User: The target is a KTSC domain-containing protein from Alphaproteobacteria.

Target sequence: MPEVISSVIQQIEYEAGARKLHVMFRETGAYTYYGVPRSVYEAFLNAPSIGQFFNERIRDRYPTERRD

Starting minibinder: MSRKEKERRIQRAKRIVARLLRKLMALLDPGSEMTIRLIINGDTMTYHIIFKGLSKKQKKRARRLLRKAREELKEHPDLVSITMKFEGEEENQ

Folding the sequences together gives this model.
């Protein structure tokens, strides 16, 4: 299976000034994405499917660090 | 309530919140900050909105926007919870 298998997103936190997006997955933990524009975050919260938006627009598009 | 009806209410509630968040983000100046934490628990969505560095005028506008959104959300009482907090120092005087 490719790495497109993802856990349910439980929590999203965005620091608008720092443009840092934190995403907490139920089974894989939390990750921080850097340099995420406010418009992308707004679209993320508005998405009909938060999981699909993440996979298509966030994953592998921003510098990322595991949080823990 | 049917599952389809509940799903429609969730989507309508999400659109109301999305409009609120867009308007709140439009209030921000250089030097002010907004943190939005969304917690998803089943069909319940909890939004914690934290501001830092807003002026008194901006805080008043933010409260008015939240009040208006809450009026619209009264038709969806168990689906969305929103809290708003103002942290940090405003240069006062």

Model: All structures and binding effects here are computed estimates, untested by experiment.

User: Does the binder swap R22->L tend to improve or spoil binding?

Model: It is predicted to spoil it. R22, on the binder's first helix, lies against target E42 and forms a salt bridge with it. Leucine cannot pair with that charge, which may explain the loss, but the variant has no reliable modelled placement. The starting design remains our reference.

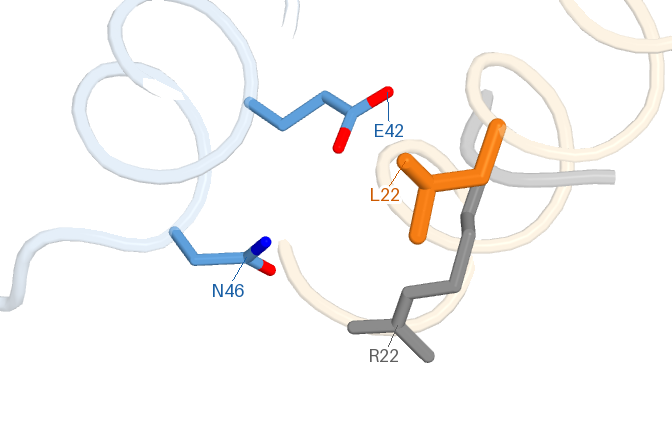
R22->L near target E42 and N46, with the old side chain gray, the new one orange and target residues blue. The close-ups each come from a single predicted structure, whose polar contacts are dashed; a bond that most other predictions lack is treated as absent in the text.

User: What's the verdict on L38->G?

Model: Favourable, with a large predicted gain. This position on the binder's first strand keeps its backbone hydrogen bond to target I12. Elsewhere, binder M25 and L28 gain contact with target A16, and binder E33 approaches the like-charged target E15. Leucine may have hindered the binder's seating, though the local contacts don't show how. This becomes the reference.

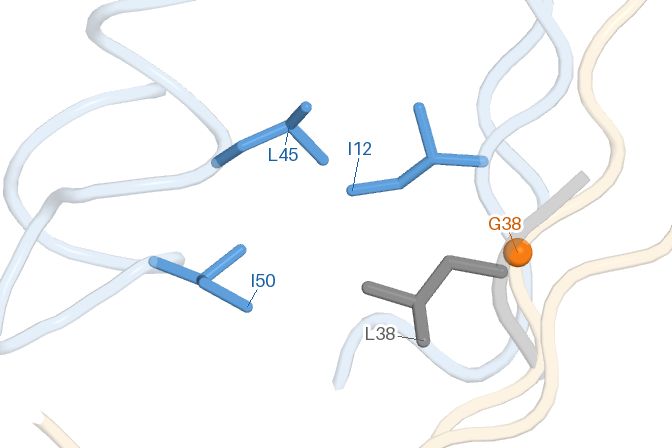
L38->G with target I12, L45 and I50.

User: Classify I36->V as affinity-enhancing, affinity-reducing or neutral.

Model: Strongly affinity-reducing, by prediction. Valine preserves the strand's backbone bond to target Y14 and its packing against Y41, but no longer packs against Y14. Binder L28 also leaves target A16. In this design, isoleucine's extra carbon seems useful for reaching both tyrosines.

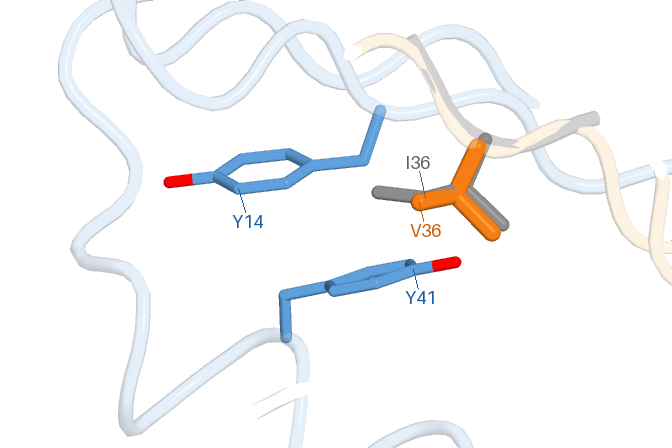
I36->V with target Y14 and Y41.

User: Is binding gained or reduced with R15->H?

Model: Neither; predicted binding is about the same. Arginine and histidine at this helix position both only graze target N46, so there is apparently little to lose. The reference keeps R15.

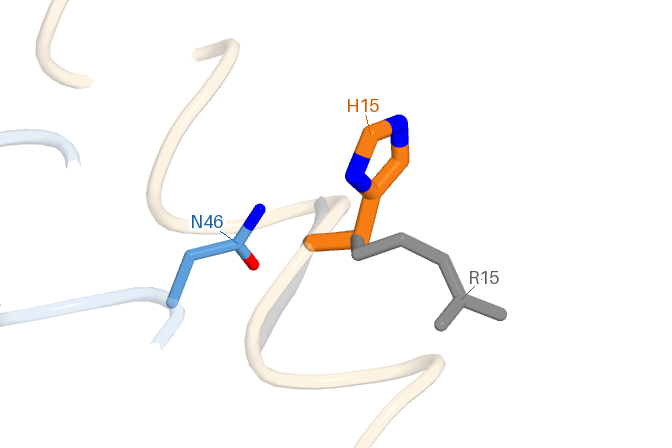
R15->H beside target N46.

User: Would K23->R + M25->F + I36->V hurt the binder's grip?

Model: Yes, it is expected to weaken greatly. On the helix, position 23 has no lasting target contact either way, while F25 keeps methionine's packing against target Y14, A16, R38 and Y41, adds E42 and loses a backbone hydrogen bond to R38. V36 again gives up packing against target Y14. Binder L28 and E33 lose target A16 and E15 respectively, though R37 gains target E13. The valine was damaging alone, so phenylalanine cannot be singled out.

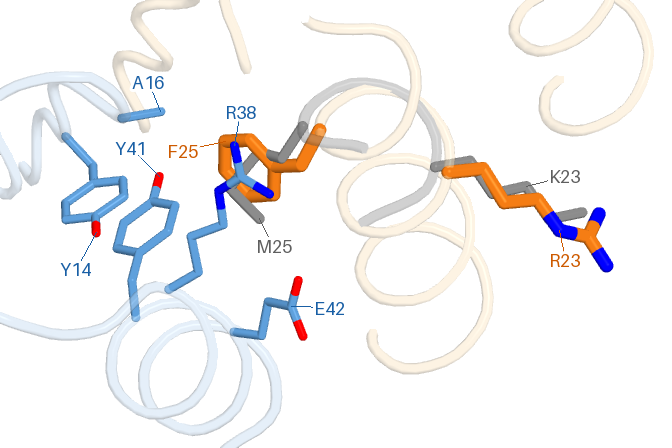
M25->F + K23->R with target Y14, A16, R38, Y41 and E42.

User: Does I36->M tend to improve binding or spoil it?

Model: It spoils predicted binding badly, and the model finds no dependable bound arrangement. Isoleucine rested against target Y14 and Y41. Methionine is also hydrophobic, but longer and unbranched, so shape or strand preference may matter here.

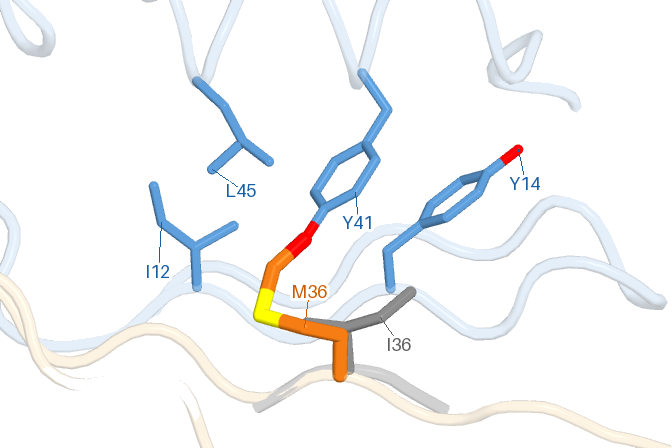
I36->M with target I12, Y14, Y41 and L45.

User: What's the verdict on L21->V?

Model: Favourable: modelled binding improves greatly. Leucine on the binder's helix touched target L45, whereas valine meets both Y41 and L45. Binder Q11 and R15 also gain hydrogen bonds to target N46, and Q11 settles against target P48. The smaller side chain plausibly lets the two helices fit more closely. This is the new reference.

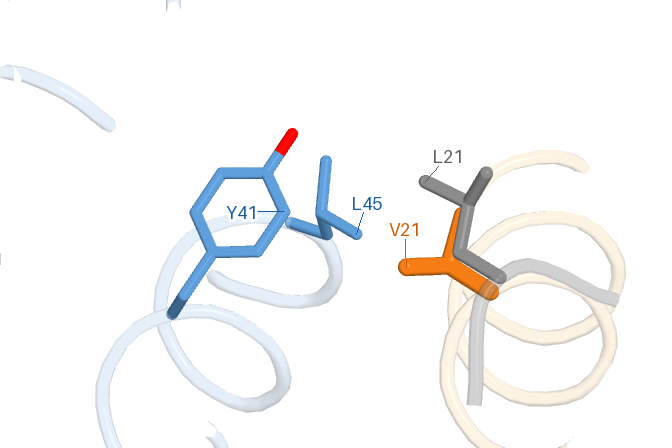
L21->V with target Y41 and L45.

User: How would you classify the affinity effect of R15->V?

Model: Neutral, as computed. R15 now has packing and a backbone hydrogen bond with target N46, which valine only brushes. Binder Q11 loses a hydrogen bond to N46 too, while binder K14 gains packing there, perhaps compensating. The swap is not kept.

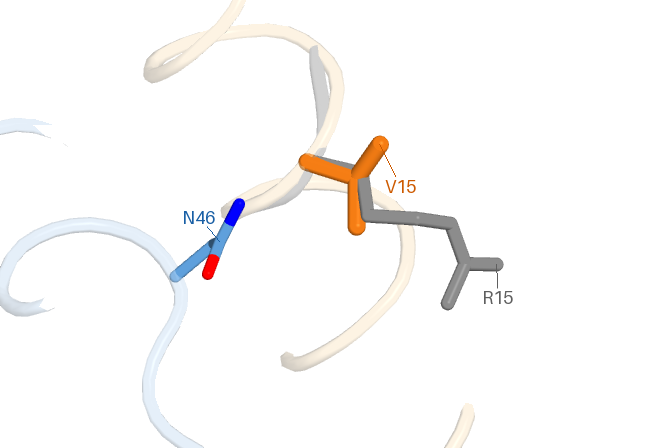
R15->V beside target N46.

User: Is binding gained or reduced with P30->E + I36->V + H76->Y?

Model: Gained, in the prediction. Binder loop positions 30 and 76 make no stable target contact before or after. V36 retains the backbone bond to target Y14 and packing against Y41, and M45, on the binder's second strand, gains target I50. In this reference I36 already lacked packing against Y14, which may be why shortening it is now tolerated. No single swap can take the credit, and all three enter the reference.

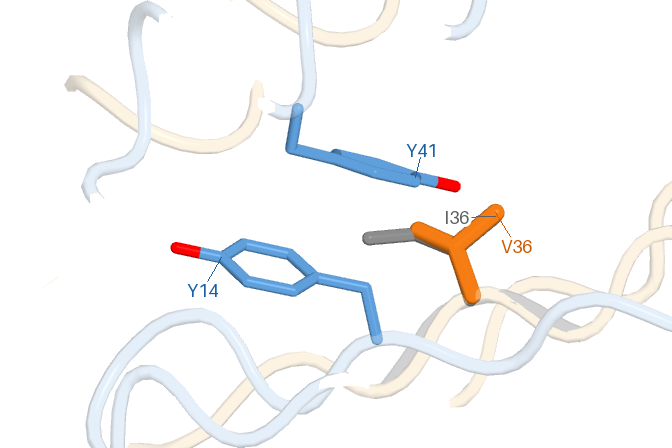
I36->V with target Y14 and Y41.

User: Would Q11->M + I39->V + I40->V hurt the grip?

Model: No, binding is expected to hold steady. Binder M11 still touches target P48, but the hydrogen bonds from positions 11 and 15 to target N46 disappear. On the strand, V39 keeps contact with target Q11. V40 stays paired with target Q10 but loses I9 and I50, and binder M45 also loses I50. The contacts don't explain why this costs so little. The reference stands.

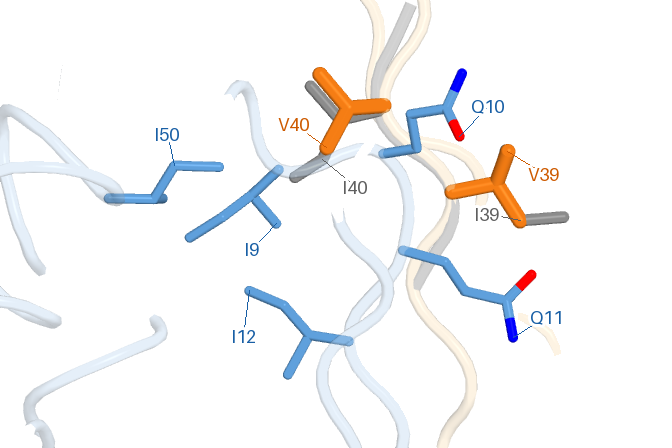
I40->V + I39->V with target I9, Q10, Q11, I12 and I50.

User: Does G38->Q tend to improve or spoil binding?

Model: It seems to do neither in the model. Glutamine keeps the backbone bond to target I12, adds packing against I12 and L45, and hydrogen-bonds to Y41. Binder R37 gains a salt bridge to target E13, while I40 and M45 lose target I9 and I50 respectively. A larger side chain evidently can fit, with gains and losses perhaps cancelling. G38 stays.

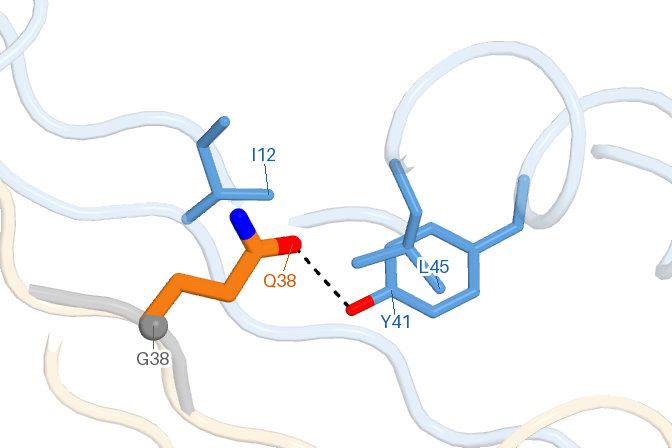
G38->Q with target I12, Y41 and L45.

User: What's the verdict on T35->F?

Model: Neutral, with predicted binding essentially unchanged. Threonine on the strand lies against target E13, and phenylalanine reaches E15 as well. Binder M25 gains target Y41, while R37 trades contact with target Q11 for a salt bridge to E13. An aromatic ring probably gains little from two charged glutamates. T35 is retained.

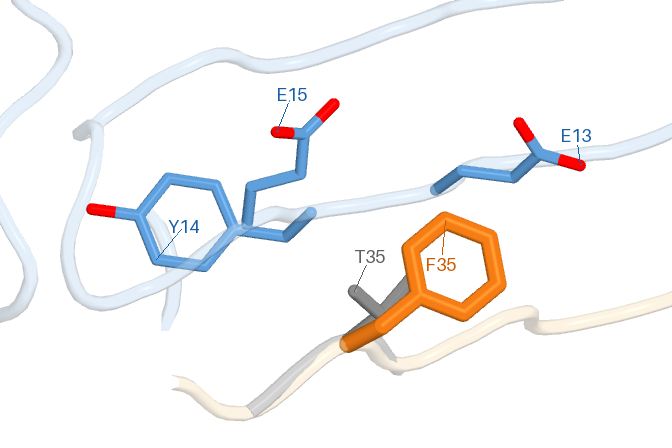
T35->F with target E13, Y14 and E15.

User: Classify R22->F + I40->V + M45->G by its effect on affinity.

Model: Affinity-reducing, according to the prediction. F22 still touches target E42 but cannot form the salt bridge. V40 loses target I9, and G45 has no side chain to meet target I50. Binder L28 and R37 also lose packing against target A16 and E13 respectively. The result fits the earlier loss on replacing R22, although this step isolates no cause.

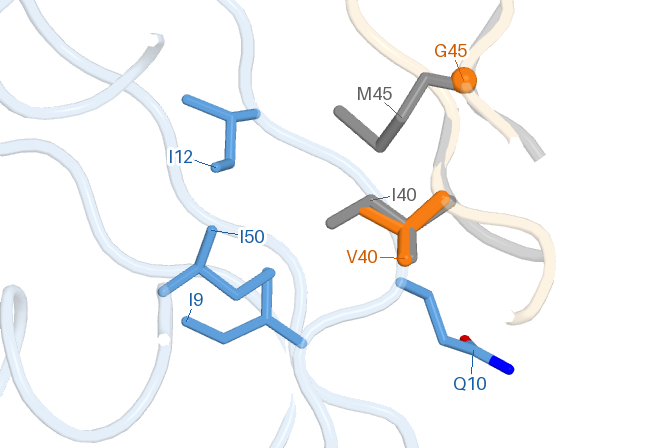
I40->V + M45->G with target I9, Q10, I12 and I50.

User: Is binding gained or reduced with E33->P?

Model: Reduced, as modelled. Despite sitting near the like-charged target E15, this strand glutamate packs against E15 and G17 and hydrogen-bonds to the backbone of target A16, G17 and A18. Proline holds none of these. Farther off, binder K14 loses its bond to target P48, V21 its contact with target Y41, and R22 its salt bridge, though M25 gains Y41. Glutamate's hold on the target loop probably outweighs the repulsion.

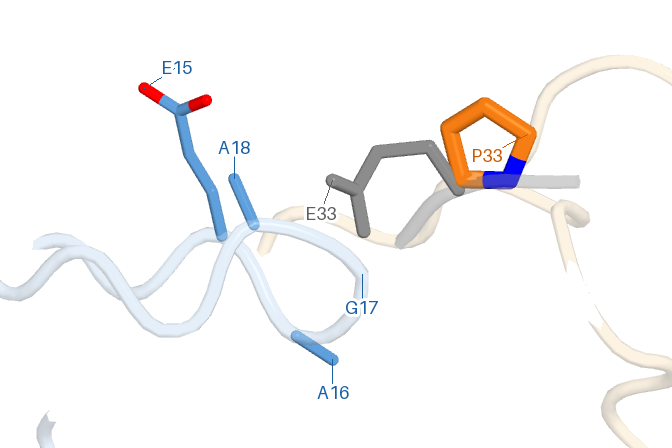
E33->P with target E15, A16, G17 and A18.

User: Would L28->V + M34->L + R37->Q hurt the grip?

Model: No, predicted binding holds. In the binder's loop, V28 leaves target A16 and only skims G17 and R38. L34 preserves the backbone bond to A16, which needs no particular side chain. Q37 loses target Q11 but hydrogen-bonds to E13, a plausible substitute, and binder K14 loses its bond to target P48. The reference is unchanged.

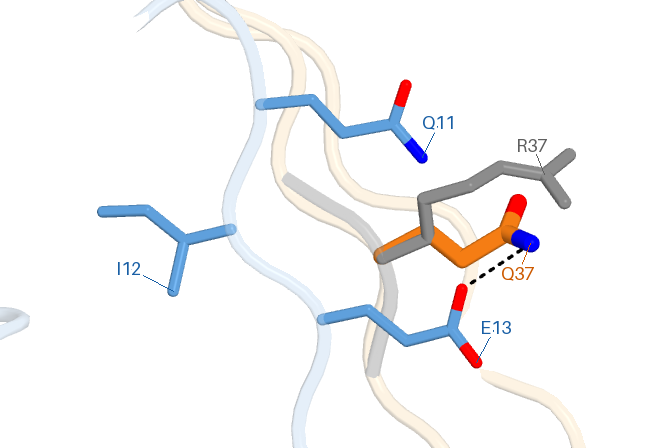
R37->Q with target Q11, I12 and E13.

User: Does binder Q11->M alone tend to improve or spoil binding?

Model: Neither, going by the prediction. Methionine gives up glutamine's hydrogen bonds to target N46 and packs against A47 as well as P48. Binder K14 and R15 lose bonds to target P48 and N46 respectively, while R37 exchanges packing for a salt bridge at target E13. The N46 hydrogen bonds again look dispensable. Q11 stays.

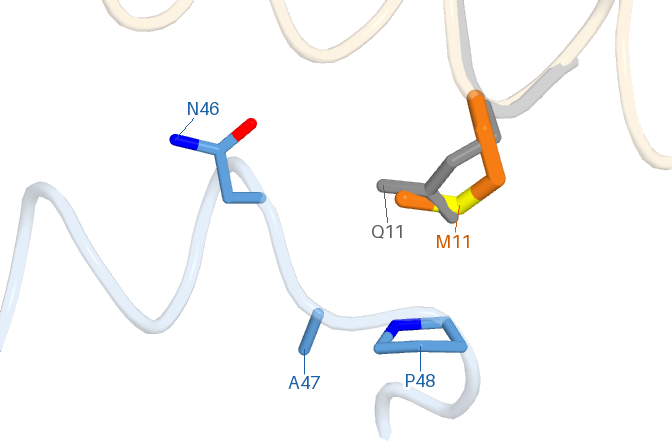
Q11->M with target N46, A47 and P48.

User: What's the verdict on Q11->L + R37->P + M45->Q?

Model: Unfavourable, with much weaker predicted binding. L11 keeps only target P48, P37 keeps target E13 but loses target Q11, and Q45 scarcely reaches target I50. Binder L28 and E33 lose target A16 and E15 respectively, although I40 gains target I12. Proline lacks a backbone NH and could distort the pairing strand, but the other swaps may contribute.

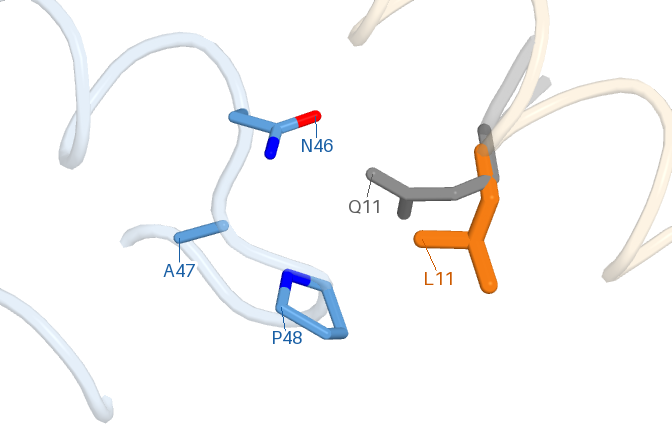
Q11->L with target N46, A47 and P48.

User: Classify K14->F + R15->L + V21->W as enhancing, reducing or neutral.

Model: Sharply affinity-reducing in the prediction, with no trustworthy bound structure. In the reference, K14 hydrogen-bonds to the backbone of target A47 and P48, R15 bonds to target N46, and V21 fits against target Y41 and L45. Tryptophan may crowd that patch, and phenylalanine lacks lysine's hydrogen-bonding group, but these effects cannot be separated.

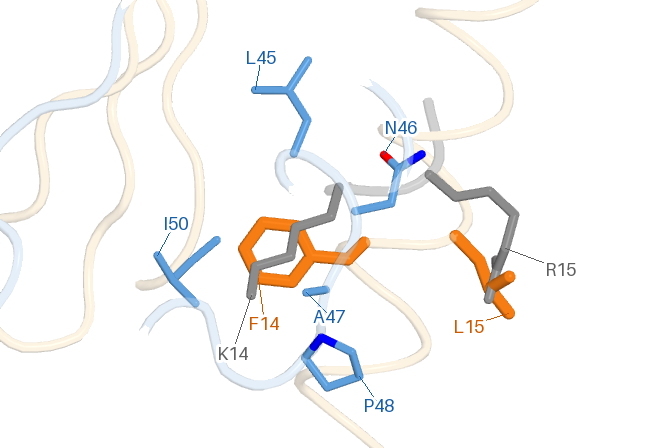
K14->F + R15->L with target L45, N46, A47, P48 and I50.

User: Which design comes out best, and what does this target want?

Model: The best carries L21->V + P30->E + I36->V + L38->G + H76->Y and is predicted to bind far better than the start.

Its sequence: MSRKEKERRIQRAKRIVARLVRKLMALLDEGSEMTVRGIINGDTMTYHIIFKGLSKKQKKRARRLLRKAREELKEYPDLVSITMKFEGEEENQ

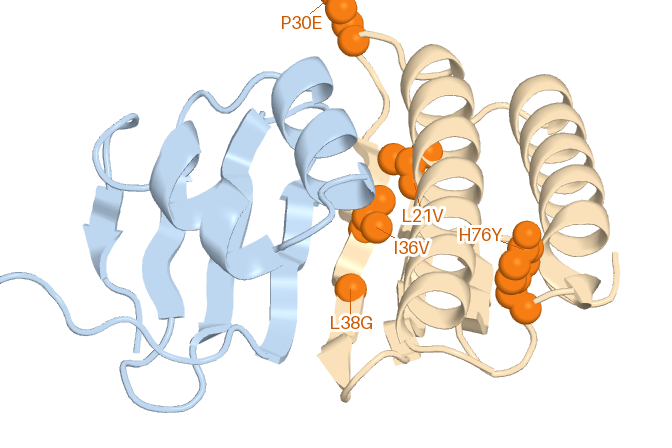
The whole final complex, with the target pale blue, the binder pale orange and side chains that differ from the start as orange spheres.

The predictions favor a binder strand whose positions 34, 36, 38 and 40 pair with the backbone of target A16, Y14, I12 and Q10. Position 36 suits a beta-branched hydrophobic residue against target Y41, with valine acceptable only in the later background. At 38, glycine does much better than leucine, and glutamine is tolerated.

On the binder's helix, they favor compact valine at 21 against target Y41 and L45, and arginine at 22 opposite target E42. The best design also keeps K14 and E33 bonded to target loop backbones, M25 against target Y14, A16 and R38, and M45 against target I50, though of these only E33 was changed alone.

Binder positions 11, 15 and 35 accept the single swaps tried without predicted benefit. The predictions argue against hydrophobic replacements for R22, methionine at 36 and proline in the pairing strand, and less certainly against a bulky residue at 21.